Shaping a nanobody against a LuxR family regulator from Filimonas

The target is a LuxR family transcriptional regulator from Filimonas, or possibly one domain of it. The site lies at the C-terminal end of the chain shown, where a helix with an exposed, largely hydrophobic face runs into a short tail. The binder is a nanobody of 115 residues, numbered sequentially and not by an antibody scheme. All structures and binding effects described here are computed, and none is measured.

Target sequence: MEKALRKQLIEEAKNKKSVMGVLSLKNTLTGKQYIEGSLNTDALVNRIRFSLKNGLLKNEALQKDWQELGESCFVFEVVHIVKRDEKLYTNYSKEIQKATTAVIAQQIISNGLLYNEL

Starting nanobody sequence: EVQLVESGGGLVQAGESLRLSCAASGSISDAKYVGWYRQPPGKQREGVAAIIGKTERFYAESVKGRFAISKANAKNTVYLQMNSLRPEDTAVYYCKVYKNRREYWGQGTQVTVSS

Modelled complex:
């Protein structure tokens, strides 16, 4: 995690604000990633973890790997933060979708593995 | 099953242009993405350009503004226009199609750029 991103995450935790942005769930054995954008990445982490623990995640490949390899082989990380705009910019869903697409594109260009069913 | 055949490589001087073609044996209109990758001498294969979904184009920083990826769905062909070529663009160039949860790769075409 680059230092600027880490500093920003620390500041947002101090202010008890929900972090918006792009989440990665990474299989640390293979490098394969699941990428999802959210208006509330903490809630997304909790929802994905709950689904995985209960066998309910719709992404079957990710669910299977998680059950076979175990939770300790996976890391949740916010890989891009979408900042709140002090001006009256309210279309954060579009901004998050754009950021999510960009993160996925970077994985495709770097020939990275993805759980995402594109 | 999709087979990919790249063509259009060759030896050129720095500053010149080449257009690579990648002919697919099957439809590419429903591919989740298509792309060009390259392997420079003695280095790992690296991504060059991709079309993701129907129209979104992405480029490696080293080729941005010089290379352009395109596809012609009716011809089942992916293209890479390479302008302002530099010696560091020397590599074997590979076409990739990702379709039906499978990766398809071509055999590669050599591009050599002399100074």
């Amino acid at each position: 995690m680059e230092k600027a991103l880490r500093k920003q995450l620390i500041e947002e935790a101090k202010n008890k604000k929900s972090v918006m942005g792009v989440l990665s769930l990474k299989n640390t054995l293979t490098g394969k990633q699941y990428i999802e954008g959210s208006l509330n990445t903490d809630a997304l982490v909790n929802r994905i973890r709950f689904s995985l623990k209960n066998g309910l995640l719709k992404n079957e490949a990710l669910q299977k790997d998680w059950q076979e390899l175990g939770e300790s082989c996976f890391v949740f990380e916010v890989v891009h933060i979408v900042k709140r705009d002090e001006k009256l910019y309210t279309n954060y869903s579009k901004e998050i979708q754009k950021a999510t697409t960009a993160v996925i594109a970077q994985q495709i260009i770097s020939n990275g593995l993805l759980y995402n069913e594109l | 099953e999709v087979q990919l055949v790249e063509s259009g490589g060759g030896l050129v001087q720095a500053g010149e242009s080449l257009r690579l073609s990648c002919a697919a044996s099957g439809s590419i209109s429903d591919a989740k993405y298509v792309g060009w990758y390259r392997q420079p001498p003695g280095k790992q294969r690296e991504g060059v350009a991709a079309i993701i979904g129907k129209t979104e184009r992405f480029y490696a920083e080293s080729v941005k503004g010089r290379f352009a990826i395109s596809k012609a769905n009716a011809k089942n062909t992916v293209y890479l226009q390479m302008n302002s070529l530099r010696p560091e663009d020397t590599a074997v160039y590979y076409c990739k199609v990702y379709k039906n949860r499978r990766e398809y790769w071509g055999q590669g075409t050599q591009v050599t750029v002399s100074s």

At the outset, the binder's Tyr33, Ile52 and Phe58 cover the helix around target Ala105, Ile108 and Ile109, while its Lys32 and Tyr33 meet target Leu118 in the tail. Binder Tyr37 and Gly47 hydrogen-bond to the backbone of target Ile108 and Ile109, respectively, and binder Tyr37, Lys96 and Trp105 gather around target Asn111. Each candidate makes its changes in the binder and is compared with the working design, the best one so far.

The first candidate is Ile52Tyr, in CDR2, where the isoleucine rests on target Ala105 and Ile108. In simulations of the complex, the variant is predicted to bind more favorably than the starting design. Tyrosine keeps both contacts and extends to target Thr101, Ile104 and Leu118, although binder Lys32 loses a hydrogen bond to the Leu118 backbone. The broad ring probably covers more of the hydrophobic helix face than a short branched chain can. The change is carried forward.

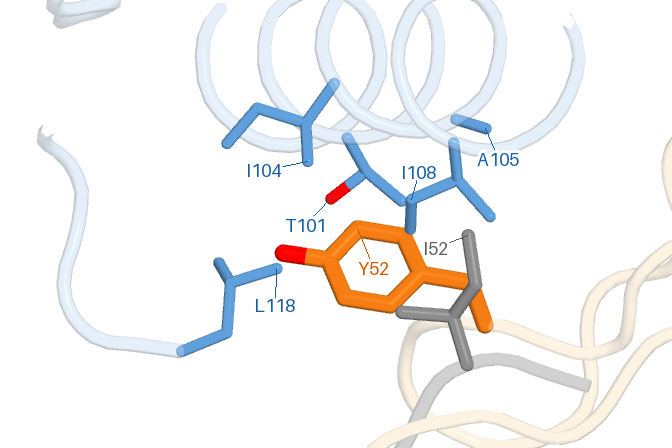
Ile52Tyr, with the old side chain in gray, the new one in orange, and target Thr101, Ile104, Ala105, Ile108 and Leu118 in blue. Here and below, any dashes link polar atoms that lie close in one sampled model; a bond that most other predictions lack is treated as absent in the text.

Lys32Trp/Gly53Lys/Thr55Asp alters CDR1 and CDR2 together. Lys32 lies against target Leu118, Gly53 grazes target Thr101, and Thr55 has no steady contact. The computed verdict is beneficial. Trp32 packs against target Leu114, Asn116 and Glu117, and the backbones of binder Asn100 and Arg101 now hydrogen-bond to Glu117. Neither Lys53 nor Asp55 touches the target steadily. An indole supporting the tail is a plausible explanation, but the three changes are not separated, and all enter the working design.

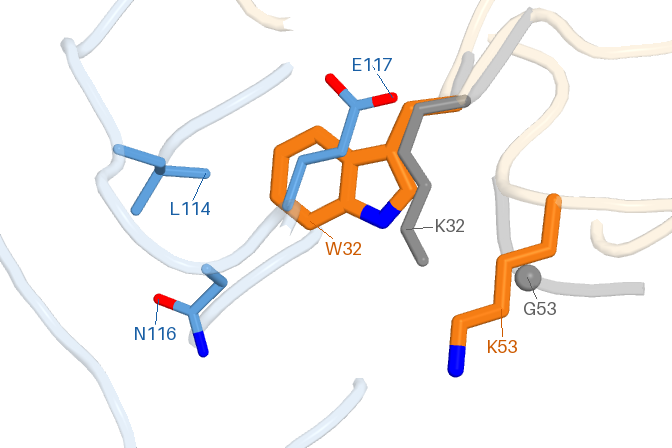
Lys32Trp and Gly53Lys with target Leu114, Asn116 and Glu117, the old binder laid onto the new pose.

In Tyr33Ile/Phe58Tyr/Asn100Asp, the outgoing Tyr33 touches target Ile108, Phe58 touches target Thr101 and Ala105, and Asn100 bonds through its backbone to target Glu117. Introducing these changes is predicted to lower binding sharply. No reliable pose emerges, so there are no new contacts to read. A ring lost over Ile108, an added hydroxyl beside the helix or a negative charge near Glu117 could each contribute.

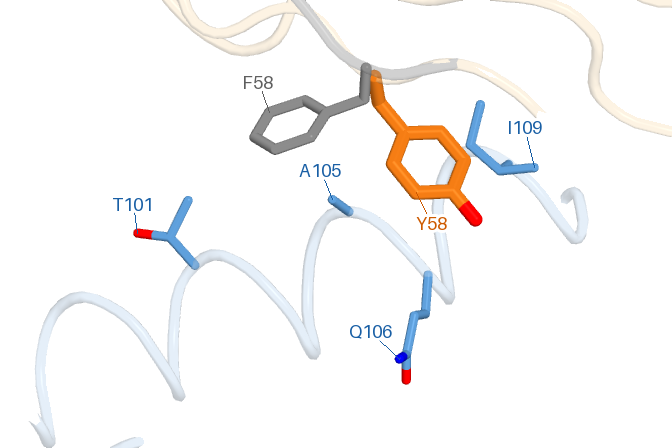
Phe58Tyr laid onto the earlier design's pose, with target Thr101, Ala105, Gln106 and Ile109.

Tyr33Asp changes only the CDR1 ring that sits on target Ile108. In the modelled complex, it is predicted to bind far less favorably than the working design, and its placement becomes uncertain. A short carboxylate is costly to shield from water and offers little to an isoleucine, which suggests that this position needs to supply hydrophobic cover.

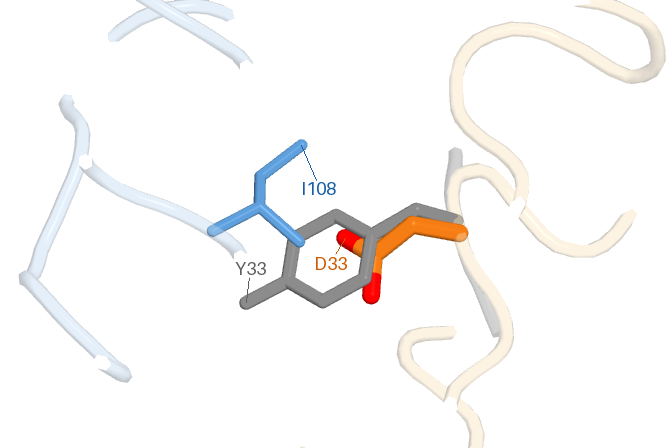
Tyr33Asp beside target Ile108.

Phe58Leu/Asn100Pro replaces the ring on target Thr101 and Ala105 and the residue whose backbone bonds to target Glu117. The prediction finds the pair strongly detrimental. Leu58 keeps Ala105 but trades Thr101 for Ile108 and Ile109. Pro100 only brushes Glu117, and binder Arg101 also loses its backbone bond there. Proline has no amide hydrogen to donate and restricts the loop, so the tail may be held less well, though either change could carry the cost.

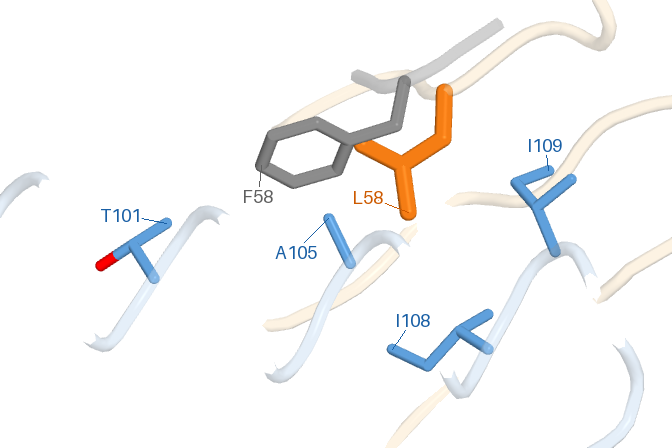
Phe58Leu with target Thr101, Ala105, Ile108 and Ile109.

Asp30Asn/Trp32Lys/Tyr52Ile combines a change at a residue without steady contact with two reversions. Trp32 currently meets target Leu114, Asn116 and Glu117, and Tyr52 meets target Thr101, Ile104 and Ile108. The combination is expected to weaken binding greatly. Lys32 returns to Leu118, Ile52 covers only Ala105 and Ile108, and Asn30 makes no lasting contact. A salt bridge from binder Arg101 replaces the CDR3 backbone bonds to Glu117. The loss of aromatic surface is the likeliest cause.

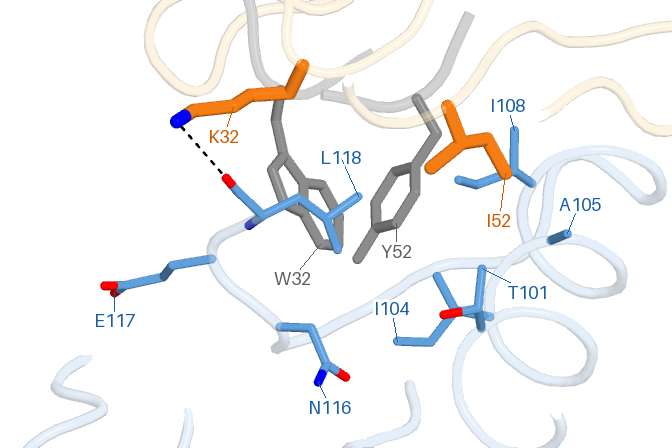
Tyr52Ile and Trp32Lys with target Thr101, Ile104, Ala105 and Ile108 and the tail from Asn116 to Leu118.

Glu56Asn/Phe58His concerns CDR2, where Glu56 just reaches target Thr101 and Phe58 lies on Thr101 and Ala105. In complex with the target, this variant is computed to bind less favorably than the working design. Asn56 packs on Thr101, but His58 retains only Ala105, and the CDR3 backbone bonds to target Glu117 again give way to a salt bridge. The smaller, more polar imidazole may cover the helix less well, although its effect is not isolated.

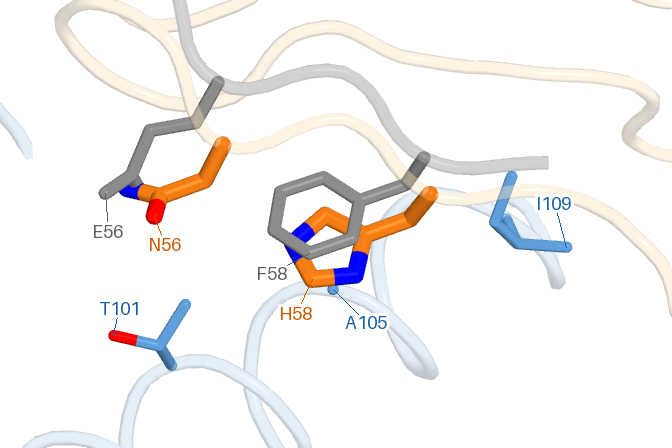
Phe58His and Glu56Asn with target Thr101, Ala105 and Ile109.

Tyr33Leu/Tyr52Asp exchanges both tyrosines that touch target Ile108, the second of which also spans Thr101 and Ile104. The computed effect is severely detrimental, and the model cannot place the binder with confidence. Leucine remains hydrophobic but has less reach, while aspartate brings charge to a nonpolar surface. Together they probably leave this part of the helix poorly covered.

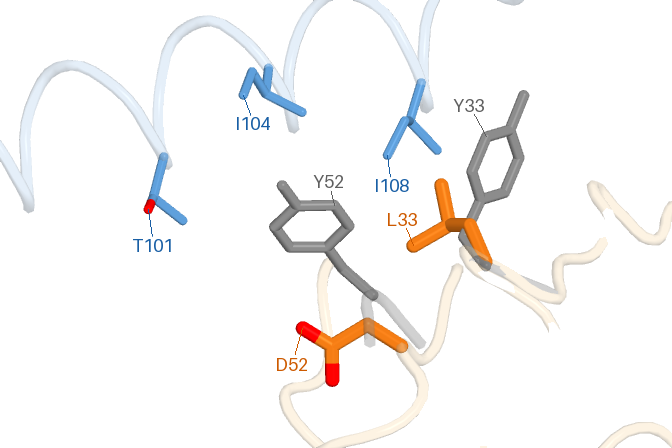
Tyr52Asp and Tyr33Leu laid onto the earlier design's pose, with target Thr101, Ile104 and Ile108.

Trp32Lys/Tyr52Leu/Glu56Asp changes the indole on the target's tail, the ring across target Thr101, Ile104 and Ile108, and a glutamate at the edge of Thr101. Introducing the three is predicted to reduce binding by a large margin. Leu52 contacts only Ala105 and Ile108, as isoleucine does, Lys32 moves to Leu118, and Asp56 remains marginal. The CDR3 backbone bonds to target Glu117 disappear. With lysine at 32, neither aliphatic residue at 52 appears able to make up for the missing rings.

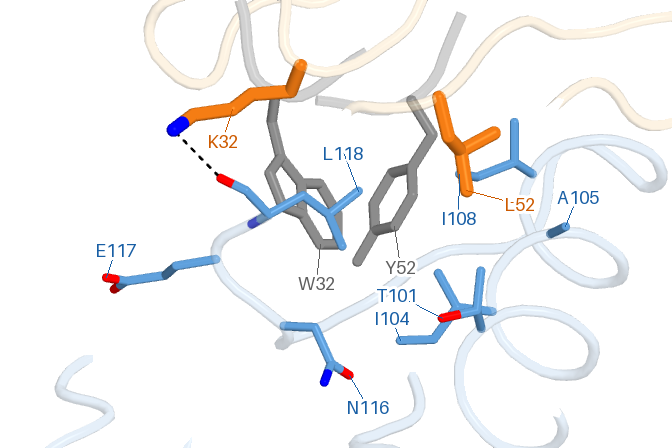
Tyr52Leu and Trp32Lys with target Thr101, Ile104, Ala105, Ile108, Asn116, Glu117 and Leu118.

Tyr33Trp/Phe58Leu/Arg101Phe involves all three CDRs. Tyr33 touches target Ile108, Phe58 touches target Thr101 and Ala105, and Arg101 packs on target Glu117 and bonds to it through the backbone. From simulation, the variant is expected to bind much less favorably than the working design. Trp33 reaches target Ile108, Leu114 and Leu118, and Phe101 meets target Ala61, Tyr115 and Glu117. Yet binder Trp32 loses Leu114, Tyr52 and Leu58 both miss Thr101, and the backbone bonds to Glu117 are gone. The new contacts seem to come at the expense of established ones.

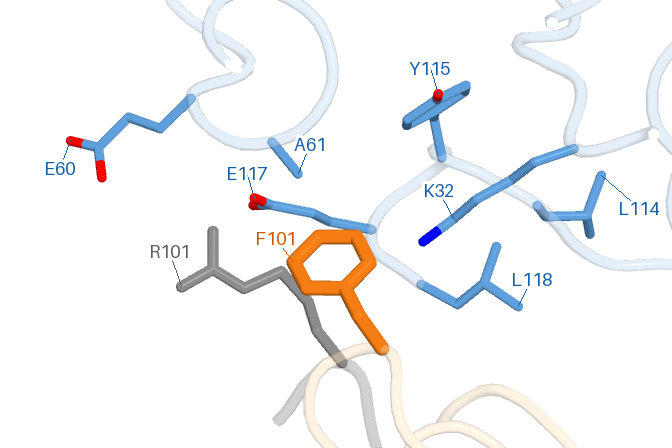
Arg101Phe among target residues including Glu60, Ala61, Tyr115, Glu117 and Leu118.

Ser29Tyr changes a CDR1 residue that has no steady contact with the target. The modelled verdict is detrimental. Tyr29 also stays clear of the target, while the backbone bonds from binder Asn100 and Arg101 to target Glu117 are replaced by an Arg101 salt bridge. Direct contacts do not explain the result, and an indirect effect on the loops is only a possibility.

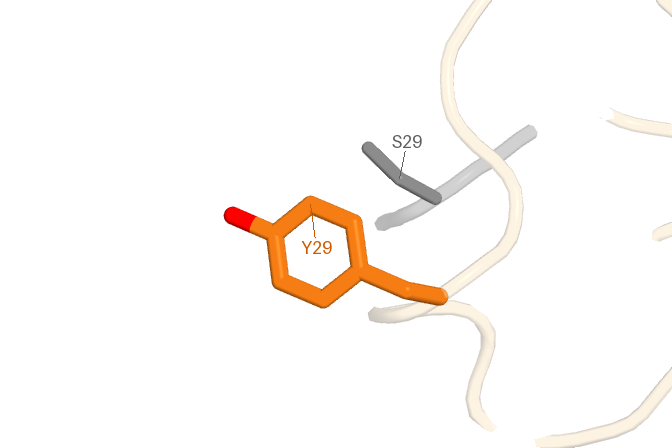
Ser29Tyr, with no target residue close enough to be drawn.

In Glu56Asn/Lys96Thr/Arg101Gln, the old residues are a glutamate grazing target Thr101, a lysine hydrogen-bonded to target Asn111, and the arginine on target Glu117. These changes are expected to lower binding substantially, and they yield no dependable pose. Threonine is probably too short to reach Asn111, and glutamine lacks the positive charge that complements Glu117. Their separate contributions remain unknown.

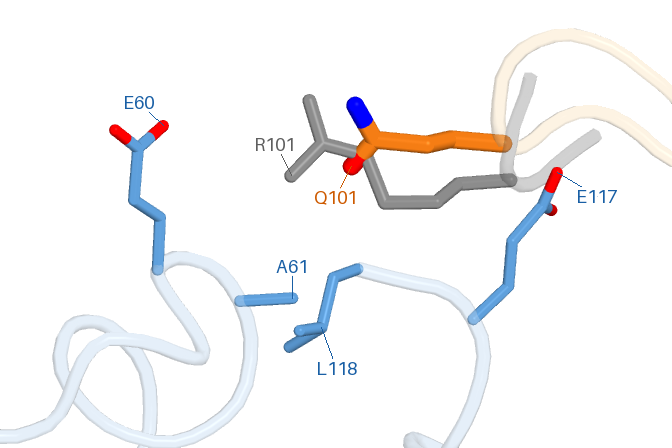
Arg101Gln laid onto the earlier design's pose, with target Glu60, Ala61, Glu117 and Leu118.

Tyr52Lys alters only the ring that spans target Thr101, Ile104 and Ile108. The variant is predicted to bind far less favorably than the working design. Lys52 makes just glancing contact with the two isoleucines, and both CDR3 backbone bonds to target Glu117 are lost. Length alone seems insufficient here, since a flexible, charged chain offers no flat surface to lay across the helix.

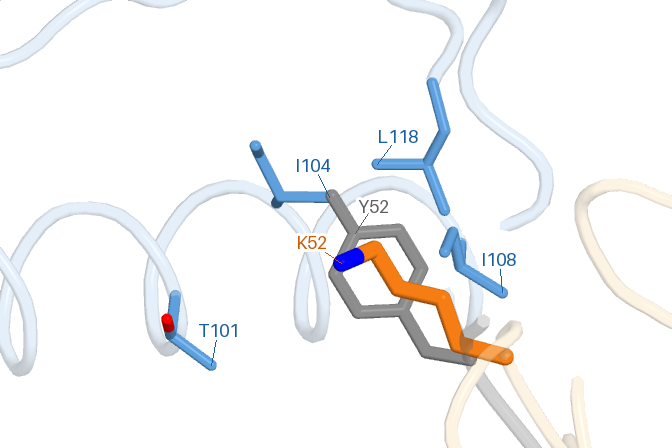
Tyr52Lys with target Thr101, Ile104, Ile108 and Leu118.

Arg101Tyr replaces the CDR3 residue that packs on target Glu117 and bonds to it through the backbone. Computation marks it as strongly detrimental. Tyr101 still packs on Glu117 and forms a hydrogen bond to it, but the backbone bonds from binder positions 100 and 101 are absent. Tyrosine, phenylalanine and glutamine all remove a positive charge beside an acidic residue, so arginine may help by attracting the tail and keeping it against the loop.

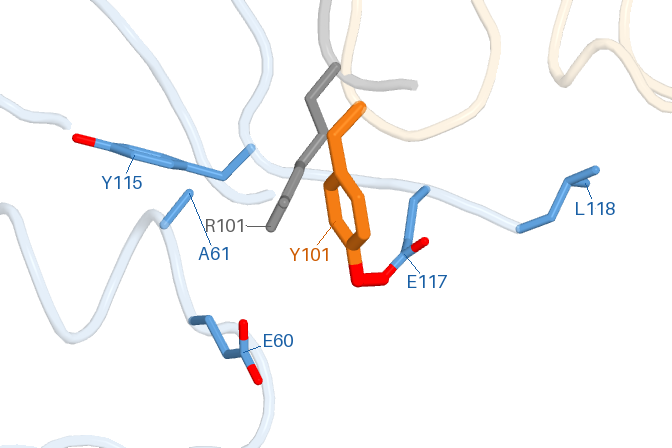
Arg101Tyr with target Glu60, Ala61, Tyr115, Glu117 and Leu118.

Tyr33Asp/Tyr52Lys/Asn100Ser changes the two rings over target Ile108 and a residue bonded by its backbone to target Glu117. Introducing them is predicted to lower binding steeply, and no trustworthy pose is obtained. The first two changes are each very unfavorable alone, probably because they set charge against the hydrophobic helix, so little can be learned about Ser100.

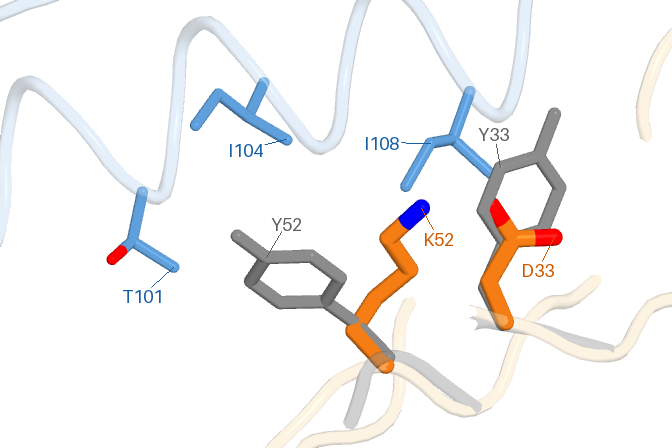
Tyr52Lys and Tyr33Asp laid onto the earlier design's pose, with target Thr101, Ile104 and Ile108.

Asp30Asn/Arg57Ala removes a charge from each of CDR1 and CDR2, at residues with no steady target contact. In simulations of the complex, the variant is predicted to bind more favorably than the working design. Neither new residue settles on the target, but binder Lys53 now packs against target Thr101. The contacts do not fully explain the gain, which may reflect a small adjustment of the loops and cannot be assigned to either change. Both are carried into the working design.

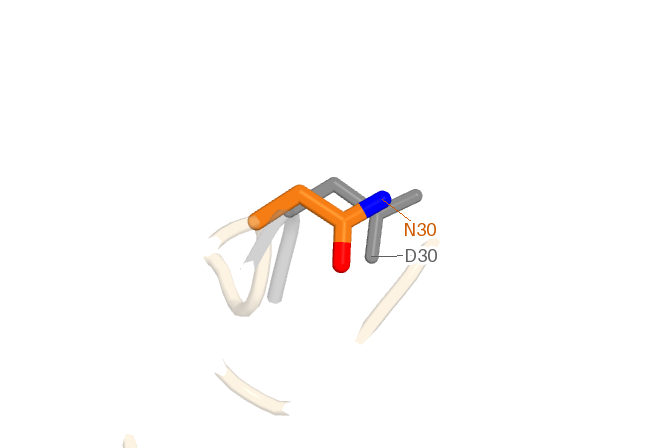
Asp30Asn, with no target residue near enough to be shown.

Tyr33Ser/Tyr52Trp shrinks the residue on target Ile108 and enlarges the one across target Thr101, Ile104 and Ile108. The predicted effect is heavily detrimental. Trp52 keeps the tyrosine's partners, whereas Ser33 scarcely reaches Ile108. Binder Trp32 adds contact with Ile108, but Lys53 lets go of Thr101 and Asn100 loses its bond to target Glu117. Lost cover at 33 would fit the earlier results, and tryptophan at 52 cannot be judged separately.

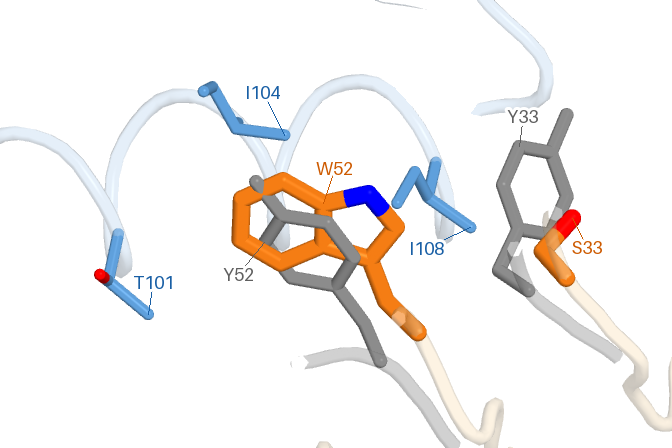
Tyr52Trp and Tyr33Ser with target Thr101, Ile104 and Ile108.

Phe58Leu, now on its own, replaces the ring on target Thr101 and Ala105. The change is expected to weaken binding greatly. Leu58 contacts Ala105 and Ile108 but not Thr101, and binder Asn100 loses its backbone bond to target Glu117. Hydrophobicity alone is apparently not enough, and the reach and flat shape of the phenyl ring probably matter. This change could therefore account for much of the loss in the earlier candidates that contain it.

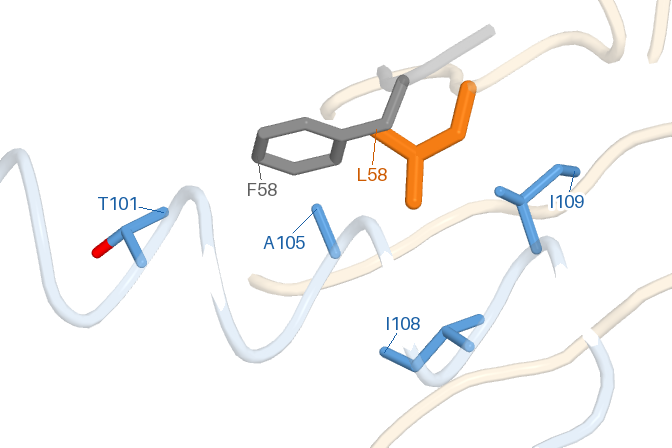
Phe58Leu as a single change, with target Thr101, Ala105, Ile108 and Ile109.

Trp32Lys/Tyr52Ile restores the starting residues in place of the indole on target Leu114, Asn116 and Glu117 and the ring on target Thr101, Ile104 and Ile108. As modelled, it is expected to bind far less favorably than the working design. Lys32 goes back to Leu118, Ile52 retreats to Ala105 and Ile108, and the Lys53 contact with Thr101 and both CDR3 backbone bonds to Glu117 are lost. The other retained changes do not compensate, which supports the importance of the two aromatics as a pair.

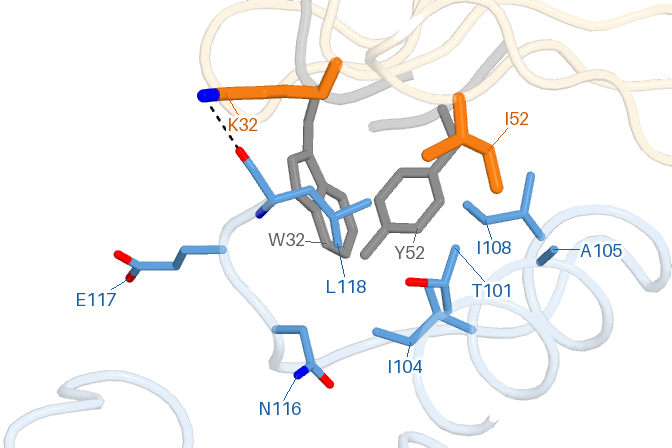
Tyr52Ile and Trp32Lys with the target's helix residues Thr101, Ile104, Ala105 and Ile108 and tail residues Asn116, Glu117 and Leu118.

The best design overall carries Asp30Asn/Lys32Trp/Ile52Tyr/Gly53Lys/Thr55Asp/Arg57Ala. It is predicted to bind far better than the starting nanobody, and its interface is modelled with confidence.

Final nanobody sequence: EVQLVESGGGLVQAGESLRLSCAASGSISNAWYVGWYRQPPGKQREGVAAIYKKDEAFYAESVKGRFAISKANAKNTVYLQMNSLRPEDTAVYYCKVYKNRREYWGQGTQVTVSS

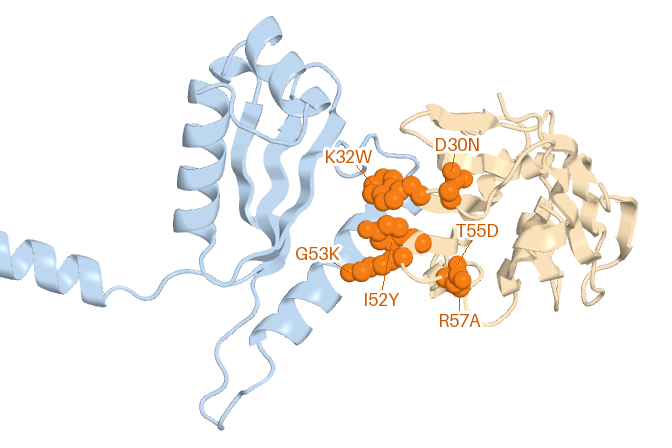
The whole final complex, with the target in pale blue, the binder in pale orange, and side chains that differ from the start as orange spheres.

On the target's helix, the predictions favor broad aromatic cover: binder Tyr52 across Thr101, Ile104 and Ile108, Tyr33 on Ile108, and Phe58 on Thr101 and Ala105. Binder Lys53 adds packing and a hydrogen bond at Thr101. Near the end of the helix, binder Tyr37 and Gly47 bond to the target backbone, while Lys96 and Trp105 engage target Asn111. These anchors persist from the start, although none is tested alone.

At the target's tail, the favored arrangement has binder Trp32 against Leu114, Asn116 and Glu117, with Tyr98 and a positively charged Arg101 on Glu117. The CDR3 backbone at 100 and 101 also hydrogen-bonds to Glu117. One or both of these bonds vanish in every unfavorable candidate with a readable pose, whether as cause or symptom, and a salt bridge in their place does not rescue the prediction.

The predictions argue against charged residues at binder positions 33 and 52, aliphatic substitutes for the rings at 52 and 58, and an aromatic in place of Arg101. With less certainty, they also disfavor small residues at 33 and proline at 100. Added bulk is best avoided where it meets no target surface, as at 29, or where it disturbs the contacts that hold helix and tail together.